Student: Which surface of the target, a phosphoserine phosphatase from Pseudomonadota, does this 86-residue minibinder cover?

Target: MKARKARFDAVCFDFDSTLTGLEGIDELARRAGVETAIAPLTALAMDGAVALDEVYSRRLEILRPDRAAVSWLGARYLEEMVPGADTTVDALHQAGVAVYIVSGGLREAILPSAAKLGILPERVHAVGIEFGADGLFKDFDRISPLVKSDGKAVICHTLFQDHGAIALVGDGSSDVAAKTSGAYVIGFGGVAAREIVRREADIFISGPSLTGILDVLFEGPKPT

Starting binder: SEEEALRKRYPYTMEQLRKRYGMTPEQAAEALKEARKKFYEEELARYPPGSKEYEEKKKEYEKKLKINEKIIEKVKKELEEEEKKK

In silico complex, binder last:
Amino acid sequence: MKARKARFDAVCFDFDSTLTGLEGIDELARRAGVETAIAPLTALAMDGAVALDEVYSRRLEILRPDRAAVSWLGARYLEEMVPGADTTVDALHQAGVAVYIVSGGLREAILPSAAKLGILPERVHAVGIEFGADGLFKDFDRISPLVKSDGKAVICHTLFQDHGAIALVGDGSSDVAAKTSGAYVIGFGGVAAREIVRREADIFISGPSLTGILDVLFEGPKPT
Amino acid sequence: SEEEALRKRYPYTMEQLRKRYGMTPEQAAEALKEARKKFYEEELARYPPGSKEYEEKKKEYEKKLKINEKIIEKVKKELEEEEKKK
């Protein structure tokens, strides 16, 4: 039997609520006991009337996650990987497809999961965080496109130019907005099934396993 | 209209606050009201006090806050009614 032909030269994955079952900011807020301070800012980000990068900045200034908190989040991410994430990424790698993570999450917390999935650090596009010599929060990458609502579209457009046919897998409105980049947008609802994503993604896969996207990513009948 | 868009968006926003942070409908409503108030206070602070621009923006934000509060209270009551059916 011949292997199924891949439809895309590269596949980009959102991380929060797509490769992992968590929202990293929410986990950090819970760890620090500051949900009440963070919730209004999350509401503003969802409102769409406020610039996302401003809300991103304010949430991180409240959280001020130190090196220990980011390491803790990295472990939490590993514990909560979405069913079928490793199988799905393995299938893409076996087919010679480039696999990327494109996320507004903290890059340093994502890297352990990327390593487990076999995704090279240079293919992890996420928001960098900086610590002082004492391990305390110092800053984050304020100029990253990924702190903005259109940041995934910006990154995916660059990858579209580099690779040609690309797909983006995600659960949220920022993932759907990336359709303007030239990416084929696969909505994944295995963690959070959002109506706007069901309606506006190029295709929607309900889960619960991420392996459900393989029939979208490959042509032809399933191997027997 | 803007009011129609808010009526569609706020039920989703408030349910997300409840799910993510374990909030009651009342707590989610208060968080959303506080979010809008705090944001406009900070935006207003960018203008010189007593300037024409300051007074114009102050009036604008006060009007928007009243509209937002009416919608938030309506959504809160709807969520409380849904909770009673469970």

Tutor: A mostly helical patch. The target's Ala39, Pro40, Leu44 and Val50 offer nonpolar surface, alongside charged Asp26, Asp47 and Arg58. The binder's first two helices lie against it. All structures and binding effects here are computed and would need experiments to confirm them.

Student: Each trial alters the best binder so far, the parent. Is R9H/R36E predicted to be an improvement or a regression over the starting design?

Tutor: A large regression. Binder Arg9 in helix 1 and Arg36 in helix 2 both form salt bridges with target Asp47, and the variant has no reliable placement. Histidine is mostly neutral and glutamate negative, so attraction probably gives way to repulsion.

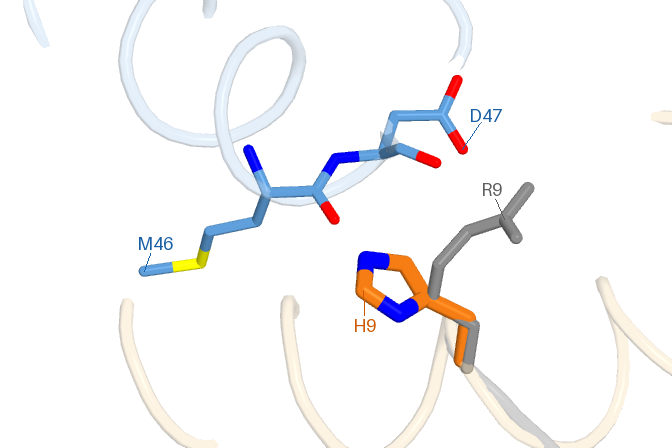
R9H near target Met46 and Asp47, with the old side chain gray, the new one orange and target residues blue. Here and below, any dashes link polar atoms that lie close in one sampled model; a bond that most other predictions lack is treated as absent in the text.

Student: If Y21R were the only difference, would binding remain the same?

Tutor: No, it is predicted to fall sharply. Binder Tyr21, in helix 1, hydrogen-bonds to target Asp26 and Thr42 and rests against Glu35, Ile38 and Ala39. Flexible arginine probably cannot replace a ring that provides both packing and a well-placed hydroxyl.

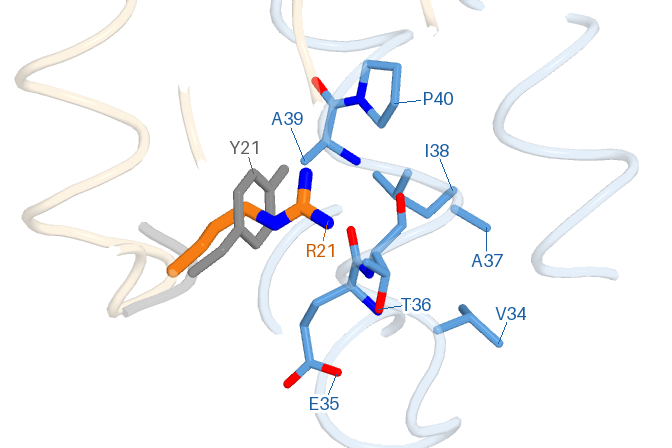
Y21R beside target Glu35, Ile38 and Ala39.

Student: Give me a call on R20E: keep, cut or indifferent?

Tutor: Cut; predicted binding is far worse. Binder Arg20 pairs with target Asp26, touches Met46 and makes a backbone hydrogen bond with Arg30. Glutamate might suit the target's nearby Arg194, but facing Asp26 with another acid plausibly costs more.

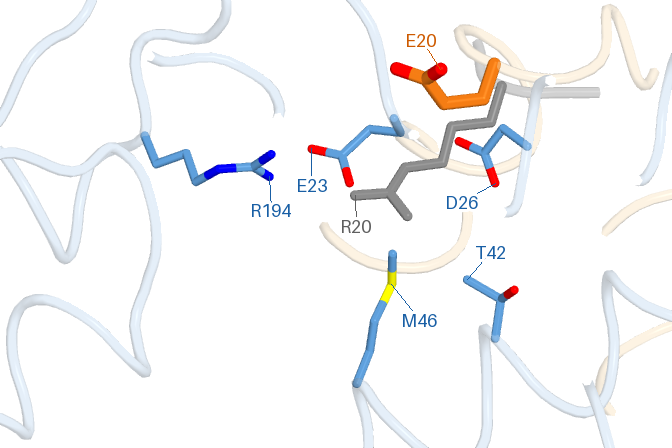
R20E among target Asp26, Met46 and Arg194.

Student: Is binding diminished in the E42R variant?

Tutor: No, it is predicted to be enhanced, and this becomes the parent. In helix 2, binder Glu42 pairs with target Arg58. Arg42 instead bridges to target Glu54 and lies against both it and Val50, so the added packing may explain the gain.

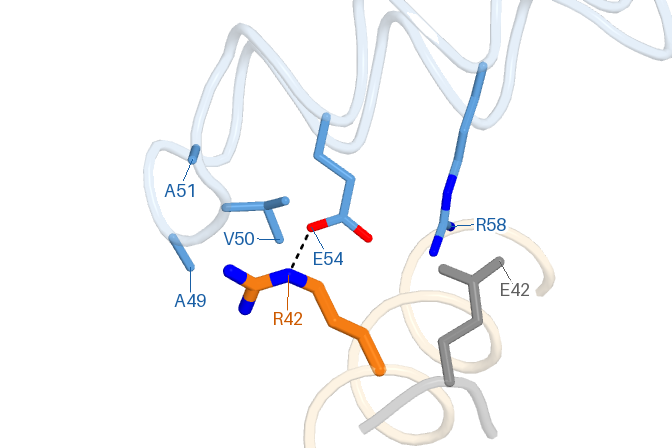
E42R with target Val50, Glu54 and Arg58.

Student: Predict the consequence of I72Y for target engagement.

Tutor: Probably much weaker engagement. Binder Ile72, in helix 3, has no persistent contact with the target, so contacts don't explain this. A bulkier ring might disturb the binder's own fold.

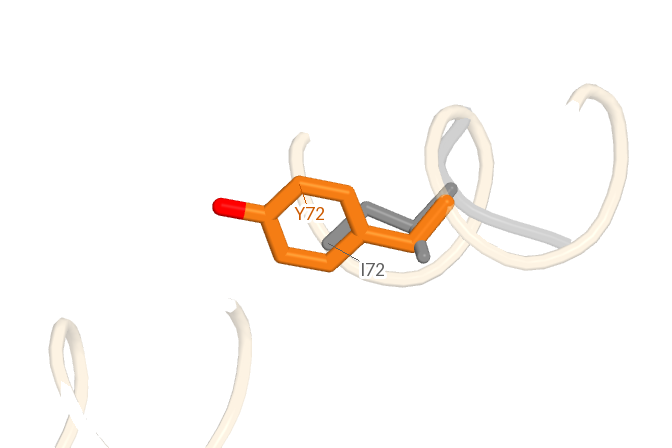
I72Y, with no target residue close enough to draw.

Student: Is R36K an improvement or a regression?

Tutor: A large predicted regression. Binder Arg36 bridges to target Asp47, whereas the lysine variant finds no convincing bound arrangement. Charge alone seems insufficient; arginine's longer reach and forked hydrogen-bonding group may matter.

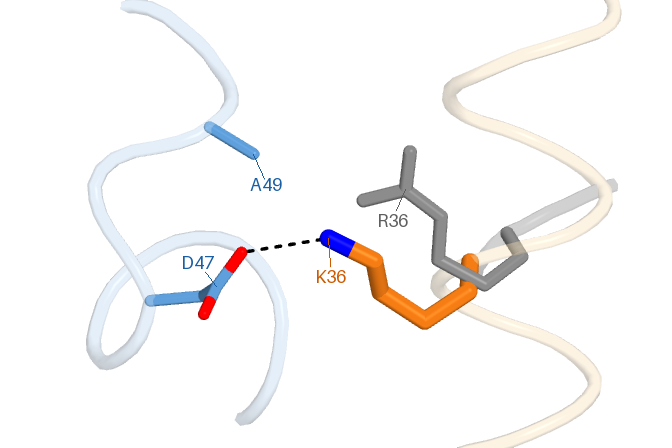
R36K near target Asp47 and Ala49.

Student: Would binding stay the same with only L6I?

Tutor: No, modelled binding drops steeply. Binder Leu6, in helix 1, only grazes target Asp47, which hardly explains the loss. Isoleucine branches next to the backbone and may fit this helix less well.

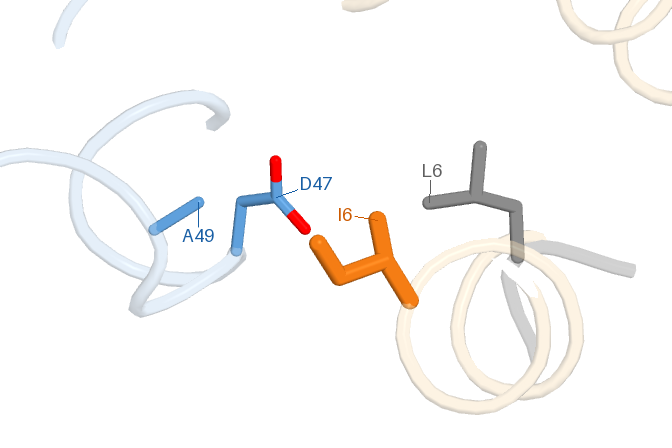
L6I beside target Asp47 and Ala49.

Student: Keep, cut or indifferent on Q16F/R42E?

Tutor: Cut; expected binding worsens greatly. Binder Gln16 lies against target Met46, and reverting Arg42 removes the partner of target Glu54. The starting design docks with Glu42 while this variant has no clear placement, so phenylalanine may contribute too.

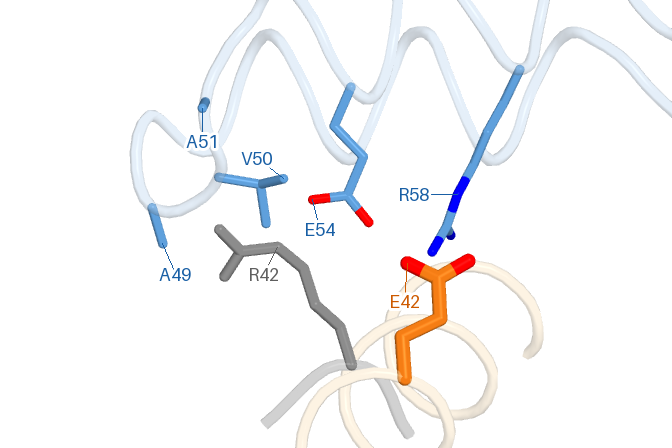
R42E near target Val50, Glu54 and Arg58.

Student: Does R9K/L17F diminish binding?

Tutor: Yes, severely, in the prediction. Binder Arg9 pairs with target Asp47, while Leu17 nestles against target Ala39, Thr42 and Ala43. Lysine may bridge less well, or phenylalanine may crowd the target helix; the trial cannot separate these.

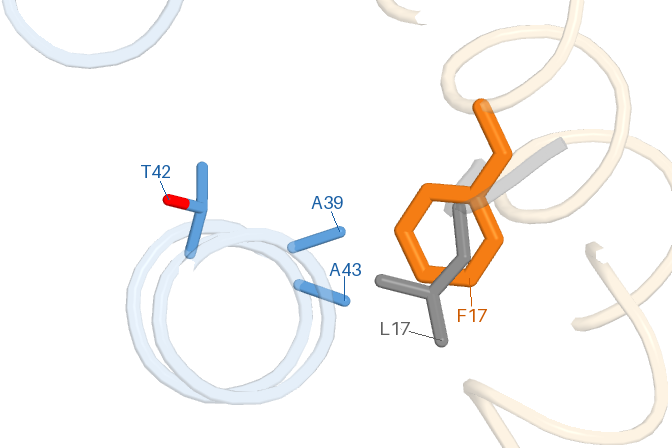
L17F against target Ala39, Thr42 and Ala43.

Student: What should M23F do to engagement?

Tutor: Probably weaken it greatly. Binder Met23, in the loop between the first two helices, touches target Ala39. A rigid ring may not fit where pliable methionine does.

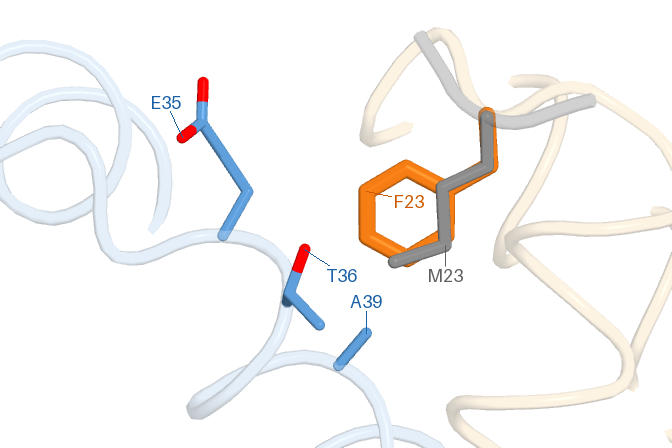
M23F near target Glu35, Thr36 and Ala39.

Student: Does E34R improve on the parent or regress?

Tutor: It is predicted to regress badly. Binder Glu34, in helix 2, leans on target Pro40, and the variant's placement is uncertain. No salt bridge to the target is at stake, so the contacts leave the cause unclear.

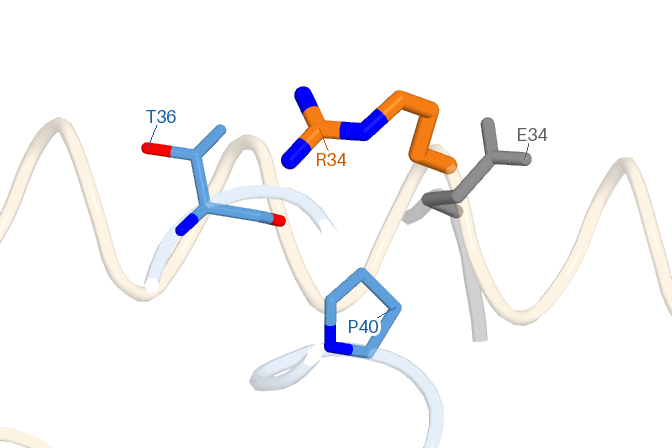
E34R beside target Thr36 and Pro40.

Student: With K38E as the only difference, would binding be unchanged?

Tutor: No, computed binding increases, and the parent now carries K38E/E42R. Binder Lys38, in helix 2, touches target Leu41; Glu38 touches Leu44 and forms a salt bridge with Arg58. This plausibly restores the acidic partner that Arg58 loses with E42R, offsetting the nearby positive charge of binder Arg42. Binder Met23 also gains contact with target Thr36.

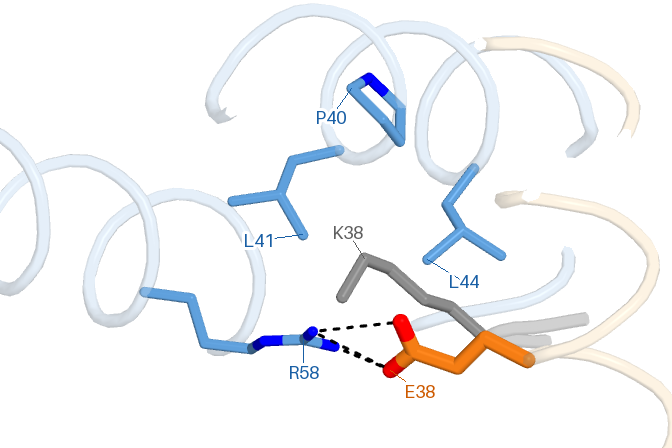
K38E with target Leu41, Leu44 and Arg58.

Student: What is your call on E34R/E38N?

Tutor: Cut; predicted binding worsens. Binder Arg34 still touches target Pro40, but neutral Asn38 loses both Leu44 and the Arg58 bridge. That suggests the acid matters, although E34R, already unfavorable alone, may share the blame.

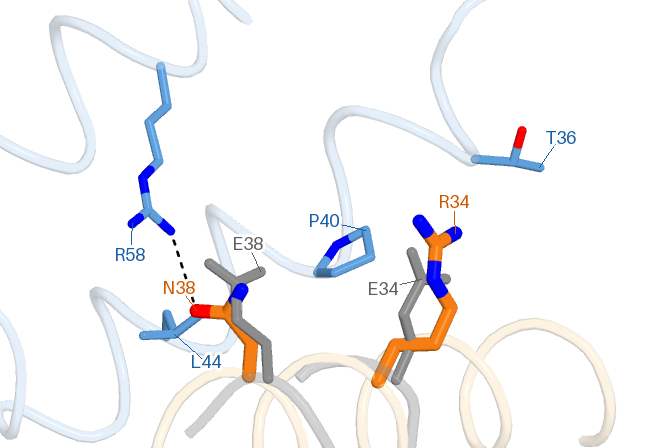
E34R/E38N near target Pro40, Leu44 and Arg58.

Student: Is binding diminished with Y21I/R36K?

Tutor: Yes, the predicted loss is large. Isoleucine lacks the hydroxyl that binder Tyr21 offers target Asp26 and Thr42, and lysine again replaces the arginine facing target Asp47. R36K is very damaging alone, so isoleucine's share is unknown.

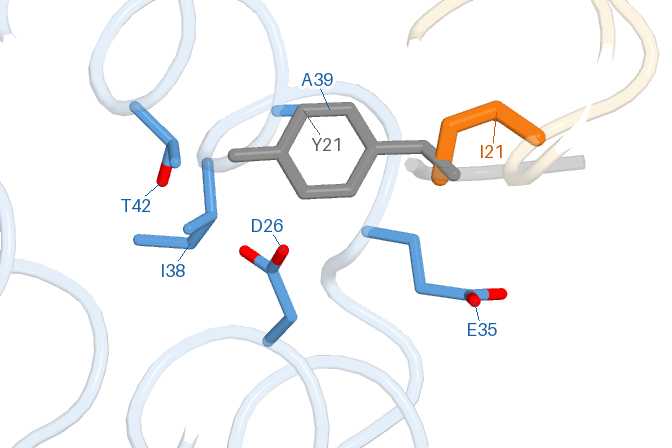
Y21I among target Asp26, Ile38, Ala39 and Thr42.

Student: Predict how E34D/R42E affects engagement.

Tutor: It is probably far weaker. Aspartate shortens the binder side chain touching target Pro40. Glu42 gives up the bridge to target Glu54 and puts another acid near binder Glu38. Either substitution could contribute.

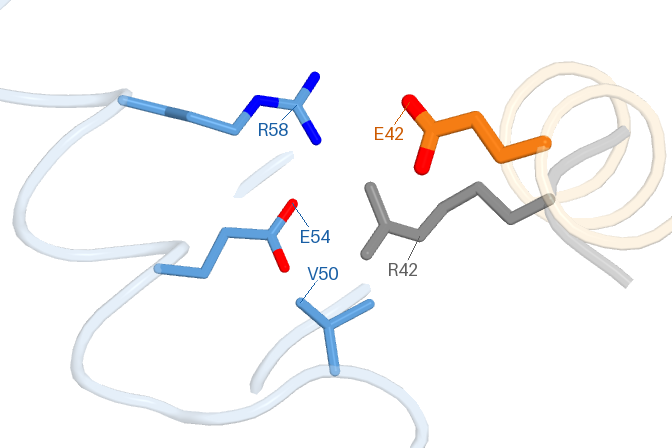
R42E beside target Val50, Glu54 and Arg58.

Student: Is F39I/N68R an improvement or a regression?

Tutor: A predicted improvement, and both substitutions carry forward. In the parent, binder Phe39 in helix 2 touches target Ala49. The binder now shifts, and Ile39 settles among target Leu41, Leu44, Val50, Glu54, Val55 and Arg58. In helix 3, Asn68 has no lasting target contact, while Arg68 bridges to target Asp47.

Binder Tyr10 gains a hydrogen bond to target Asp47, Arg9 reaches Met46 and Leu32 meets Pro40, while binder Thr13 and Gln16 lose their packing. Compact isoleucine may fit the nonpolar patch better, but neither substitution is isolated.

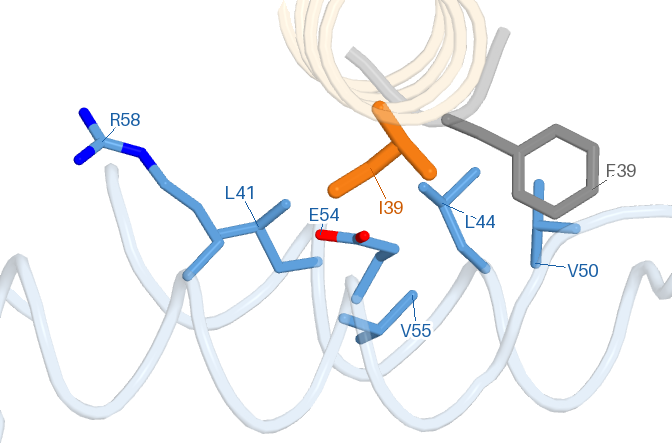
F39I among target Leu41, Leu44, Val50 and Val55.

Student: If E43M/R68F were the only difference, would binding remain the same?

Tutor: No, it is expected to increase, so both are kept. Binder Glu43, in helix 2, lies on target Val50 and Ala51 and hydrogen-bonds to the Ala51 backbone; Met43 retains only the packing. Binder Phe68 gives up the Asp47 bridge and just brushes target Leu44. Binder Arg9 and Arg36 also lose hydrogen bonds to the target's backbone. These contacts don't readily explain a gain, though methionine may suit that nonpolar spot better than a charge.

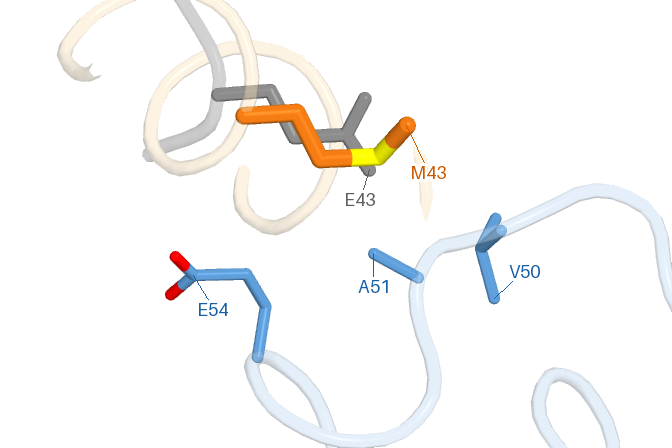
E43M near target Val50, Ala51 and Glu54.

Student: Which design is best overall?

Tutor: The one carrying K38E/F39I/E42R/E43M/N68F. It is predicted to bind far better than the start, with a confidently modelled interface.

Final binder: SEEEALRKRYPYTMEQLRKRYGMTPEQAAEALKEARKEIYERMLARYPPGSKEYEEKKKEYEKKLKIFEKIIEKVKKELEEEEKKK

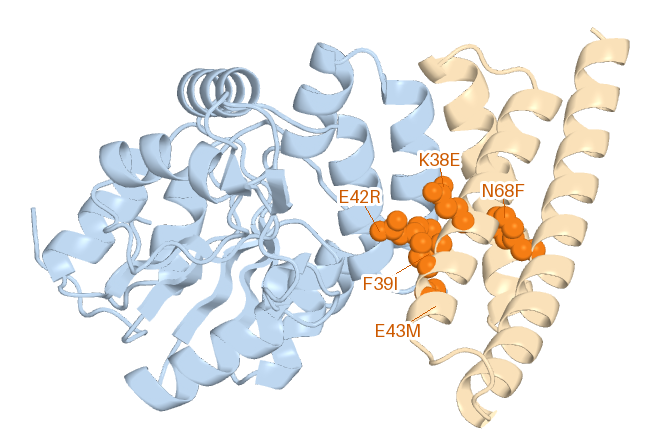
The final complex, with the target pale blue, the binder pale orange and side chains that differ from the start as orange spheres.

Student: So what does this target want from a binder?

Tutor: The predictions favor a helix 2 that combines nonpolar packing with matched charges. Binder Ala31, Leu32 and Ala35 cover target Pro40, Ile39 meets Leu41, Val50 and Val55, and Met43 covers Val50 and Ala51. Beside them, an acid at binder position 38 pairs with target Arg58, while binder Arg42 bridges to Glu54 and Glu61, and binder Arg46 to Asp53 and Glu54.

They also favor surrounding target Asp47 with binder Leu6, Arg9, Tyr10 and Arg36, the last supplying the salt bridge, and keeping binder Leu17, Tyr21 and Met23 against the target helix from Glu35 to Ala39.

They disfavor lysine at binder position 36, isoleucine at 6, arginine at 21 or 34, and the aromatic replacements at 23 and 72. Glutamate at 20 also fares poorly in the starting design, although Arg20 is not among the final contacts. Even conservative substitutions can carry a large predicted cost, so shape deserves as much attention as charge.